# Designing a nanobody against a molybdopterin synthase sulfur carrier

The target was the sulfur carrier subunit of molybdopterin synthase from Xanthomonadales, a small protein that delivers sulfur during molybdenum cofactor biosynthesis. The site lay across several beta strands, their neighboring loops and a little of one helix. Every structure and binding outcome here came from prediction, with nothing measured in the lab.

Target sequence: MKVEILLFGALRDLQPEPWLEVEMPDAASVAGLREVLKHHAQGHWPALPQGLLDRCAFASDTTVLRDGDALPPGSVVAVLPPVSGG

Starting nanobody: EVQLVESGGGLVQPGGSLRLSCAASGRTSSIDVMAWFRQAPGQEREFVAGIKLRDDSTLYADSVRGRFTNSRDNSKNTLYLQMNSLRAEDTAVYYCAALDTDSWLILLNLPKRLYWGQGTLVTVSS

Co-folded model of the target and the binder:
Amino acid sequence: MKVEILLFGALRDLQPEPWLEVEMPDAASVAGLREVLKHHAQGHWPALPQGLLDRCAFASDTTVLRDGDALPPGSVVAVLPPVSGG
Amino acid sequence: EVQLVESGGGLVQPGGSLRLSCAASGRTSSIDVMAWFRQAPGQEREFVAGIKLRDDSTLYADSVRGRFTNSRDNSKNTLYLQMNSLRAEDTAVYYCAALDTDSWLILLNLPKRLYWGQGTLVTVSS
């Protein structure tokens, strides 16, 4: 299944388009998405500080998501890094 | 692929009402969200009102909540914006927008992903 990721804050500078699409297993969770992004970063974002993605929040249209939350097909998820200095 | 045509703009006195229309044509079956944005002279384009076509859920900017109402005619692929209790600060070019993904996050944060109309001018003046 496919999930669309929107990159916020400092993450917007990692690539020209501040969004990407990732492939997830059929029973996807937010924890699974975090791990998929960490793998993606190894190949595509080598300057990203280690451990940053573990400190990012994930959000839907309506709420901040928890790692155990499920992600249905076609989900759009914002990735929000911790706010430095504010 | 999707074309949007706004109409209904004009000159109206403060406190008055106006109804804007946005007719969608082309590959309209893929549209999941329709919305109104506006741009006053010298300002950034700002969100006004939106509707998700799947469940008719709506979102309004705080500045228009209670005064503006989205509605639509499914048989004509037309979005309406009813504007009541108009104020001078509502003066702007109003743009219709459409999105092929069921997402407020994309609508509000990725304007290059949207289809846009050419706009219709609303002037609120004595």

Residues are numbered sequentially along each chain, not by an antibody scheme. The target offered a hydrophobic surface made of L6, F8, P18, W19, V76 and A78, along with the acidic residues E4 and D61. The starting nanobody met it almost entirely through CDR3, its third binding loop, while K52 in CDR2 added a salt bridge to target D61.

At each step, a script made a substitution in the best nanobody so far, called the reference, and the variant was compared against it.

1. R113Y, in CDR3, sharply decreased predicted affinity. The arginine had formed a salt bridge with target E4 and rested against target W19. Tyrosine can lie against a tryptophan too, but it has no positive charge to offer a glutamate. The variant had no reliable bound pose, so the lost charge pair was only a likely explanation.

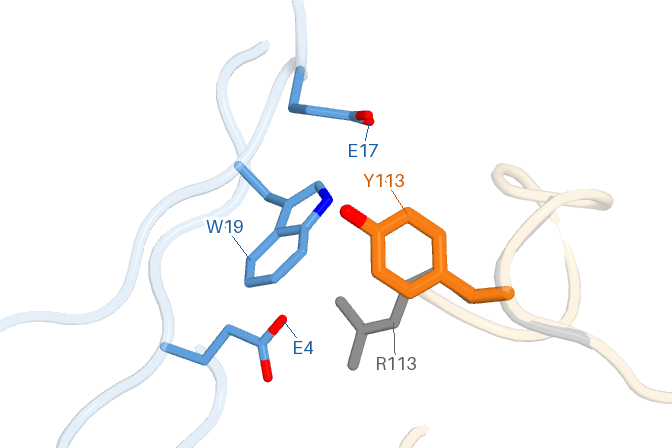
R113Y laid onto the earlier design's pose, with the old side chain in gray, the new one in orange, and target E4, E17 and W19 in blue. Only one of the repeated predictions is pictured each time, with dashes for its possible hydrogen bonds; the discussion ignores those that don't recur across predictions.

2. L105H, in the middle of CDR3, caused a large decrease in predicted affinity. The leucine had nestled against target S60, D61 and A78, with a backbone hydrogen bond to D61. The histidine variant could not be placed on the target with confidence. A flat, polar ring was probably a poor match for the space that leucine had filled.

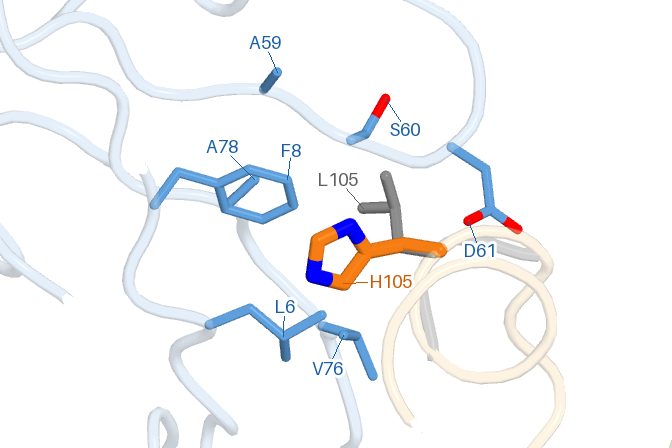
L105H overlaid on the earlier design's pose, among target residues including S60, D61 and A78.

3. With W104V, one position earlier, predicted affinity decreased steeply. The tryptophan had leaned on target D61 and made a backbone hydrogen bond to it, whereas valine gave no convincing complex. Valine is much smaller and branches right beside the main chain, so it may have changed the loop shape that supported this bond.

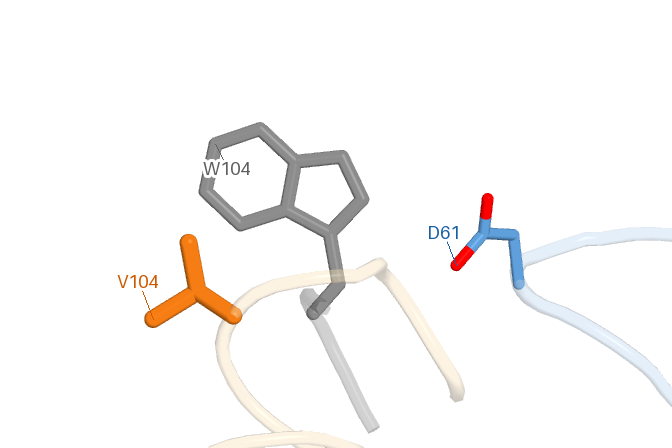
W104V beside target D61.

4. R113P decreased predicted affinity by a wide margin. No dependable pose emerged to show what replaced the arginine's contacts with target E4 and W19. Proline lacks arginine's reach and also restricts the backbone. Like tyrosine, it is uncharged, which pointed to the salt bridge as a loss common to both.

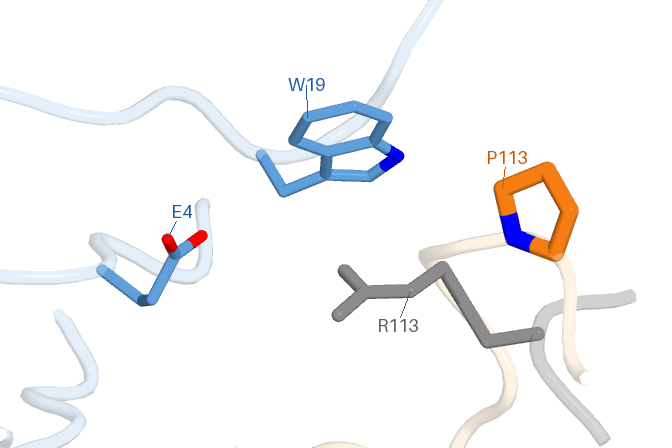
R113P with target E4 and W19.

5. Predicted affinity decreased greatly with S103R. The small CDR3 serine had sat against target V76, and with arginine there the binding geometry was uncertain. A long, charged side chain may have been hard to accommodate next to that hydrophobic residue. The starting design remained the reference.

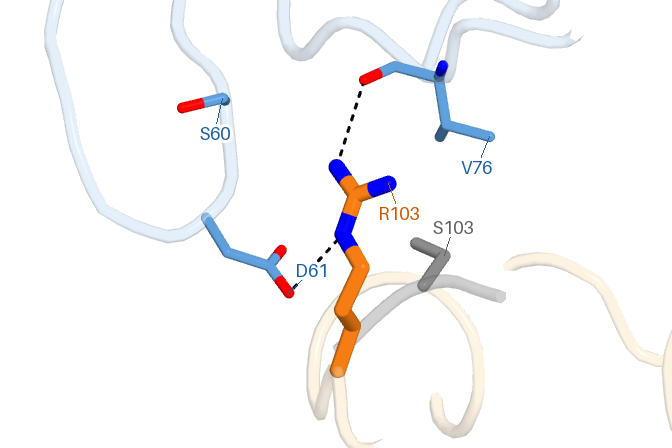
S103R near target S60, D61 and V76.

6. L110F, further along CDR3, increased predicted affinity. The leucine had touched target L6, P18 and W19. Phenylalanine kept those partners and also reached target F8 and R12. Its broad ring probably covered the patch more fully, since aromatic side chains pack well against other rings, proline and the long side chain of arginine. This variant became the reference, and F110 was carried forward.

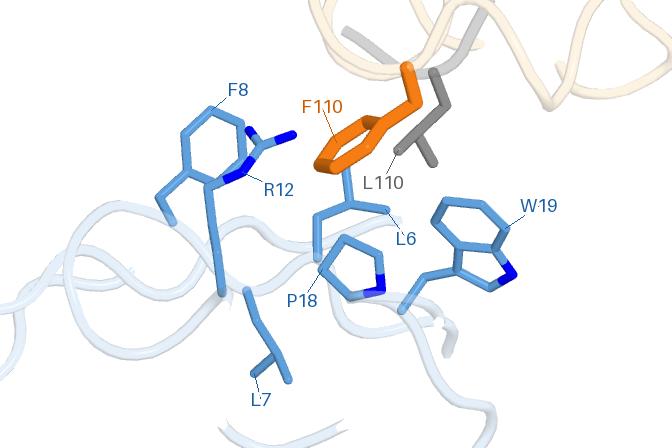
L110F among target L6, L7, F8, R12, P18 and W19.

7. W104Y left predicted affinity essentially unchanged. Tyrosine preserved the backbone hydrogen bond to target D61 but lost tryptophan's packing against that residue, which suggested that the packing mattered little. Set beside the valine result, this hinted that either aromatic residue could support a suitable loop shape. The reference kept W104.

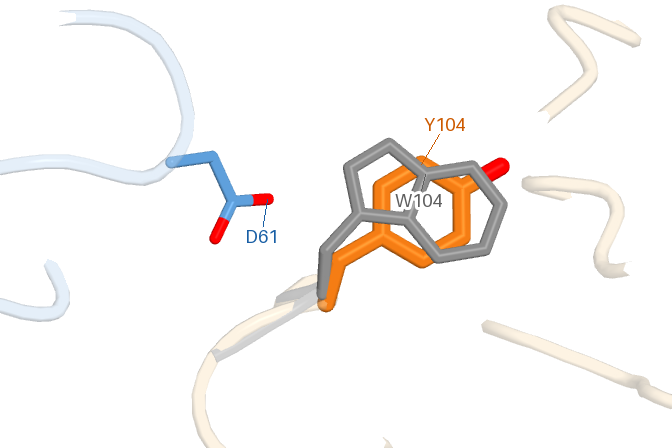
W104Y next to target D61.

8. N109V brought a steep decrease in predicted affinity. The CDR3 asparagine had lain against target F8, and the valine variant found no trustworthy pose. A hydrophobic residue might seem a natural partner for phenylalanine, so that contact did not explain the result. Valine's branching may have disturbed the loop.

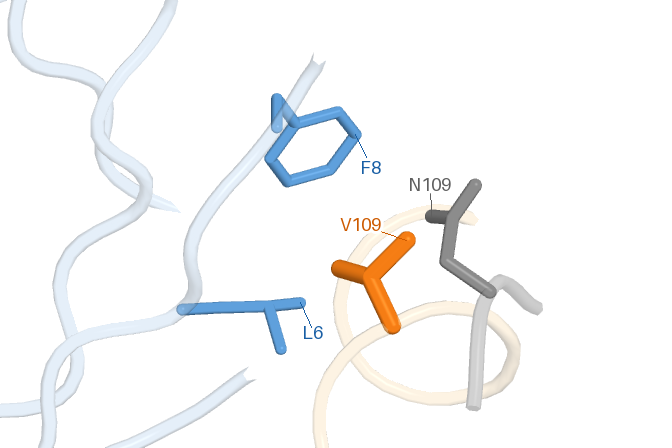
N109V with target L6 and F8.

9. After L105Y, predicted affinity decreased sharply. In the current reference, the leucine contacted target L6, S60 and D61 and still made its backbone hydrogen bond to D61. With tyrosine, the position of the nanobody was poorly defined. The larger, rigid ring may have crowded the spot where the loop met the target.

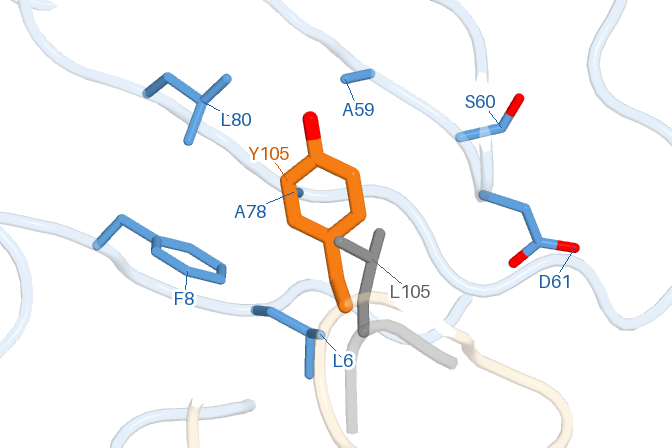
L105Y among target residues including L6, F8, S60, D61 and L80.

10. L105T produced a large decrease in predicted affinity. Threonine retained the contact with target L6 and the backbone hydrogen bond to target D61. It also touched target F8 and added a hydrogen bond to D61, as did the nanobody's S103. However, leucine's packing against target S60 and D61 was gone. The new bonds apparently could not make up for that fit, perhaps because polar groups must give up bonds to water before they bond to each other.

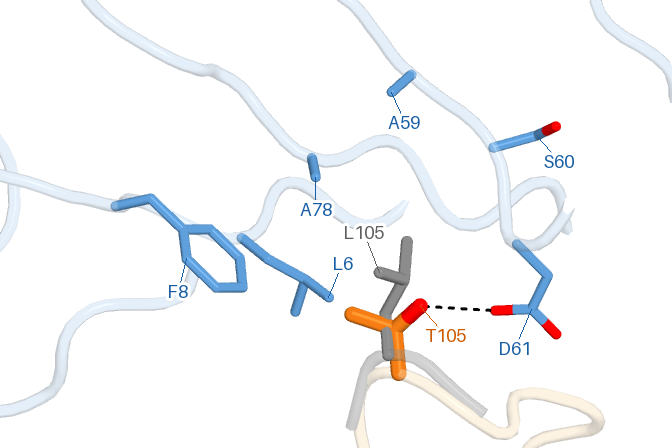
L105T with target L6, F8, A59, S60, D61 and A78.

11. L105V decreased predicted affinity heavily. Valine is hydrophobic like leucine, yet it yielded no well-defined complex. Being shorter and branched closer to the backbone, it probably could not span target L6, S60 and D61 in the same way. Together with histidine, tyrosine and threonine, it suggested that this position depended on leucine's particular shape.

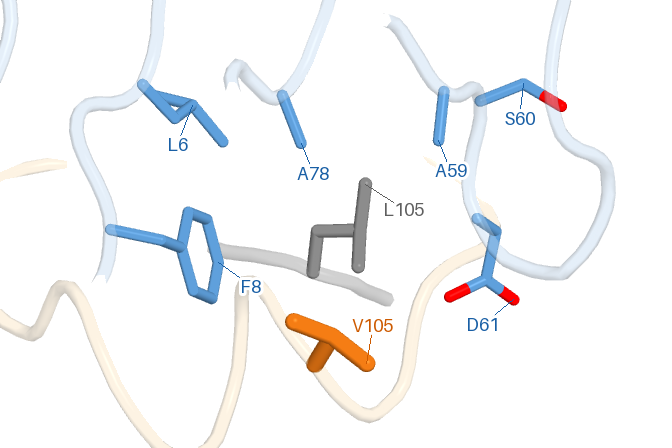
L105V alongside target L6, F8, A59, S60, D61 and A78.

12. A large decrease in predicted affinity followed F110A. The phenylalanine had spread across target L6, F8, R12, P18 and W19, a surface that alanine's methyl group is far too small to cover. The variant could not be reliably positioned, consistent with the loss of a hydrophobic anchor.

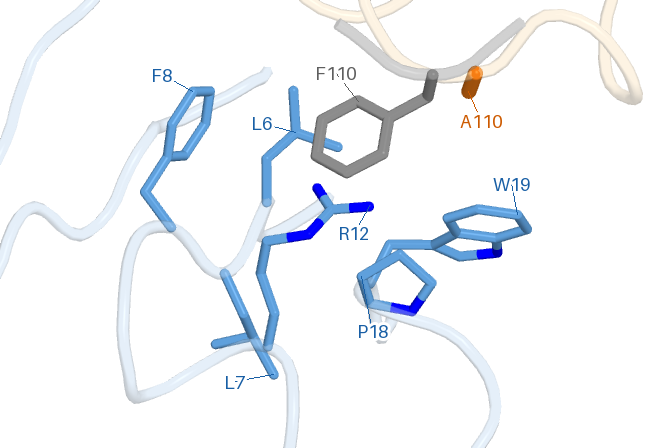
F110A near target L6, L7, F8, R12, P18 and W19.

13. With F110I, predicted affinity decreased greatly. Isoleucine held on to target L6 and W19 but lost F8, R12 and P18. The nanobody's K112 gained a contact with target W19, which evidently did not compensate. Hydrophobic character alone seemed insufficient here without the breadth of the ring, and F110 stayed in the reference.

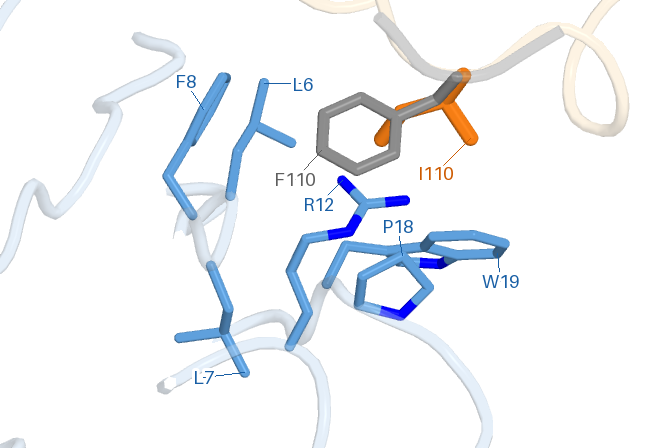
F110I with target L6, L7, F8, R12, P18 and W19.

14. T101R, early in CDR3, increased predicted affinity. The threonine had only grazed target E4 and V76. Arginine formed a salt bridge with target E4 and a hydrogen bond to the backbone of target G74. Its length and charged tip probably let it reach polar partners that threonine could not engage. The variant, carrying both R101 and F110, became the reference.

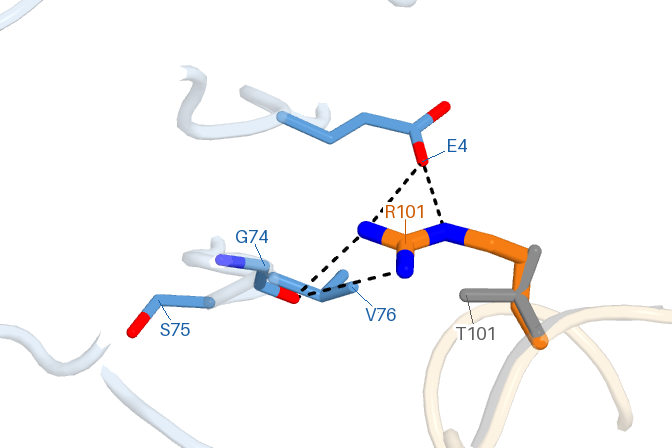
T101R beside target E4, G74, S75 and V76.

15. Predicted affinity decreased with N109D. Aspartate, close to asparagine in shape, kept the contact with target F8 and added a backbone hydrogen bond to target R12, so the contacts did not account for the decrease. One possibility was that a negative charge was costly beside the nonpolar ring. The reference retained N109.

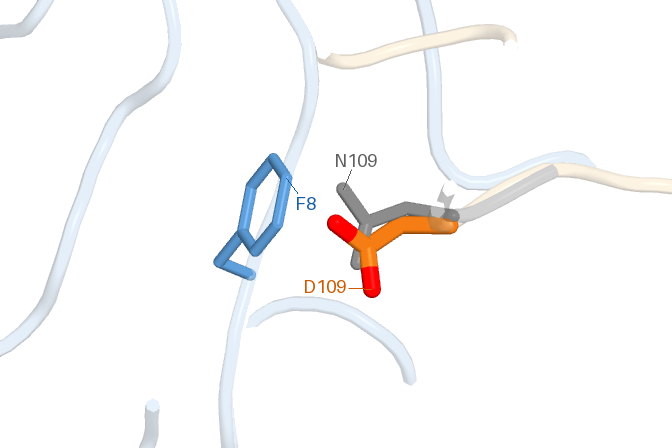
N109D next to target F8.

16. R101M led to a sharp decrease in predicted affinity. Methionine still rested against target E4, but the salt bridge and the hydrogen bond to target G74 both disappeared. Because methionine is also long and flexible, the comparison suggested that arginine's advantage lay in its charged, hydrogen-bonding tip.

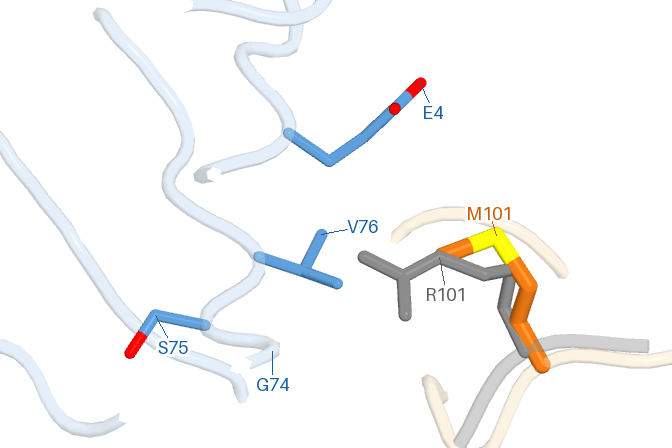
R101M with target E4, G74, S75 and V76.

17. R101L decreased predicted affinity by a large amount. Leucine's side chain can neither pair with target E4 nor donate a hydrogen bond to target G74 as arginine had, and the variant gave no credible bound arrangement. As with methionine, a nonpolar group seemed ill suited to these polar partners. The reference kept R101.

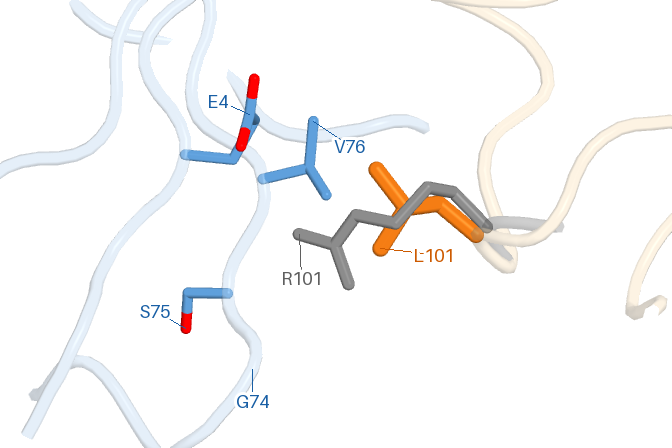
R101L near target E4, G74, S75 and V76.

The best design overall was the reference from step 14, which combined L110F and T101R. Its predicted affinity was far higher than that of the starting nanobody, although its interface was modelled with only moderate confidence.

Final nanobody: EVQLVESGGGLVQPGGSLRLSCAASGRTSSIDVMAWFRQAPGQEREFVAGIKLRDDSTLYADSVRGRFTNSRDNSKNTLYLQMNSLRAEDTAVYYCAALDRDSWLILLNFPKRLYWGQGTLVTVSS

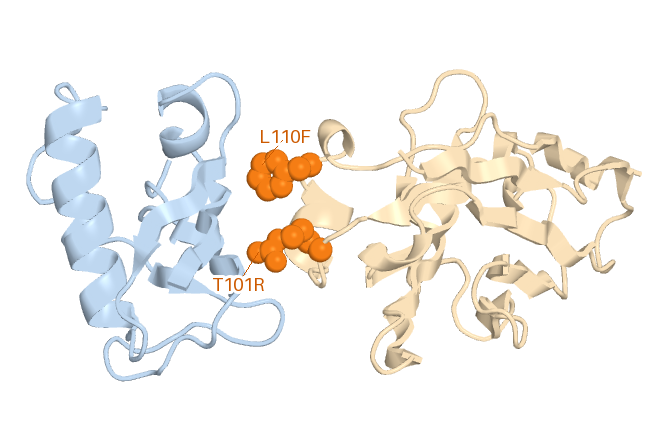
The whole final complex, with the target in pale blue, the nanobody in pale orange, and the side chains changed by T101R and L110F as orange spheres.

For this target, the predictions favored a CDR3 that combined closely fitted hydrophobic side chains with positive charges directed at target E4. Nanobody position 110 did best with a broad phenylalanine ring over target L6, F8, R12, P18 and W19. Position 105 favored leucine beside target S60 and D61 over every replacement tried. Positions 101 and 113 favored arginine, with both pairing with target E4, R101 also bonding to the target's G74 backbone, and R113 lying against target W19.

Around these, the predictions favored tryptophan or tyrosine at nanobody position 104, with its backbone hydrogen bond to target D61, a small serine at 103 and a neutral asparagine at 109. The nanobody's K52 paired with target D61, and its I106 contacted target L6 and V76, but neither was varied, so their importance remained untested.

The changes to avoid, by these predictions, were removing the charge at 101 or 113, shrinking 110, altering the shape of 105, placing arginine at 103, putting valine at 104 or 109, and adding a negative charge at 109. Extra hydrogen bonds alone did not ensure higher predicted affinity. It increased when a larger side chain reached nearby target residues with matching chemistry and left the rest of the interface largely intact.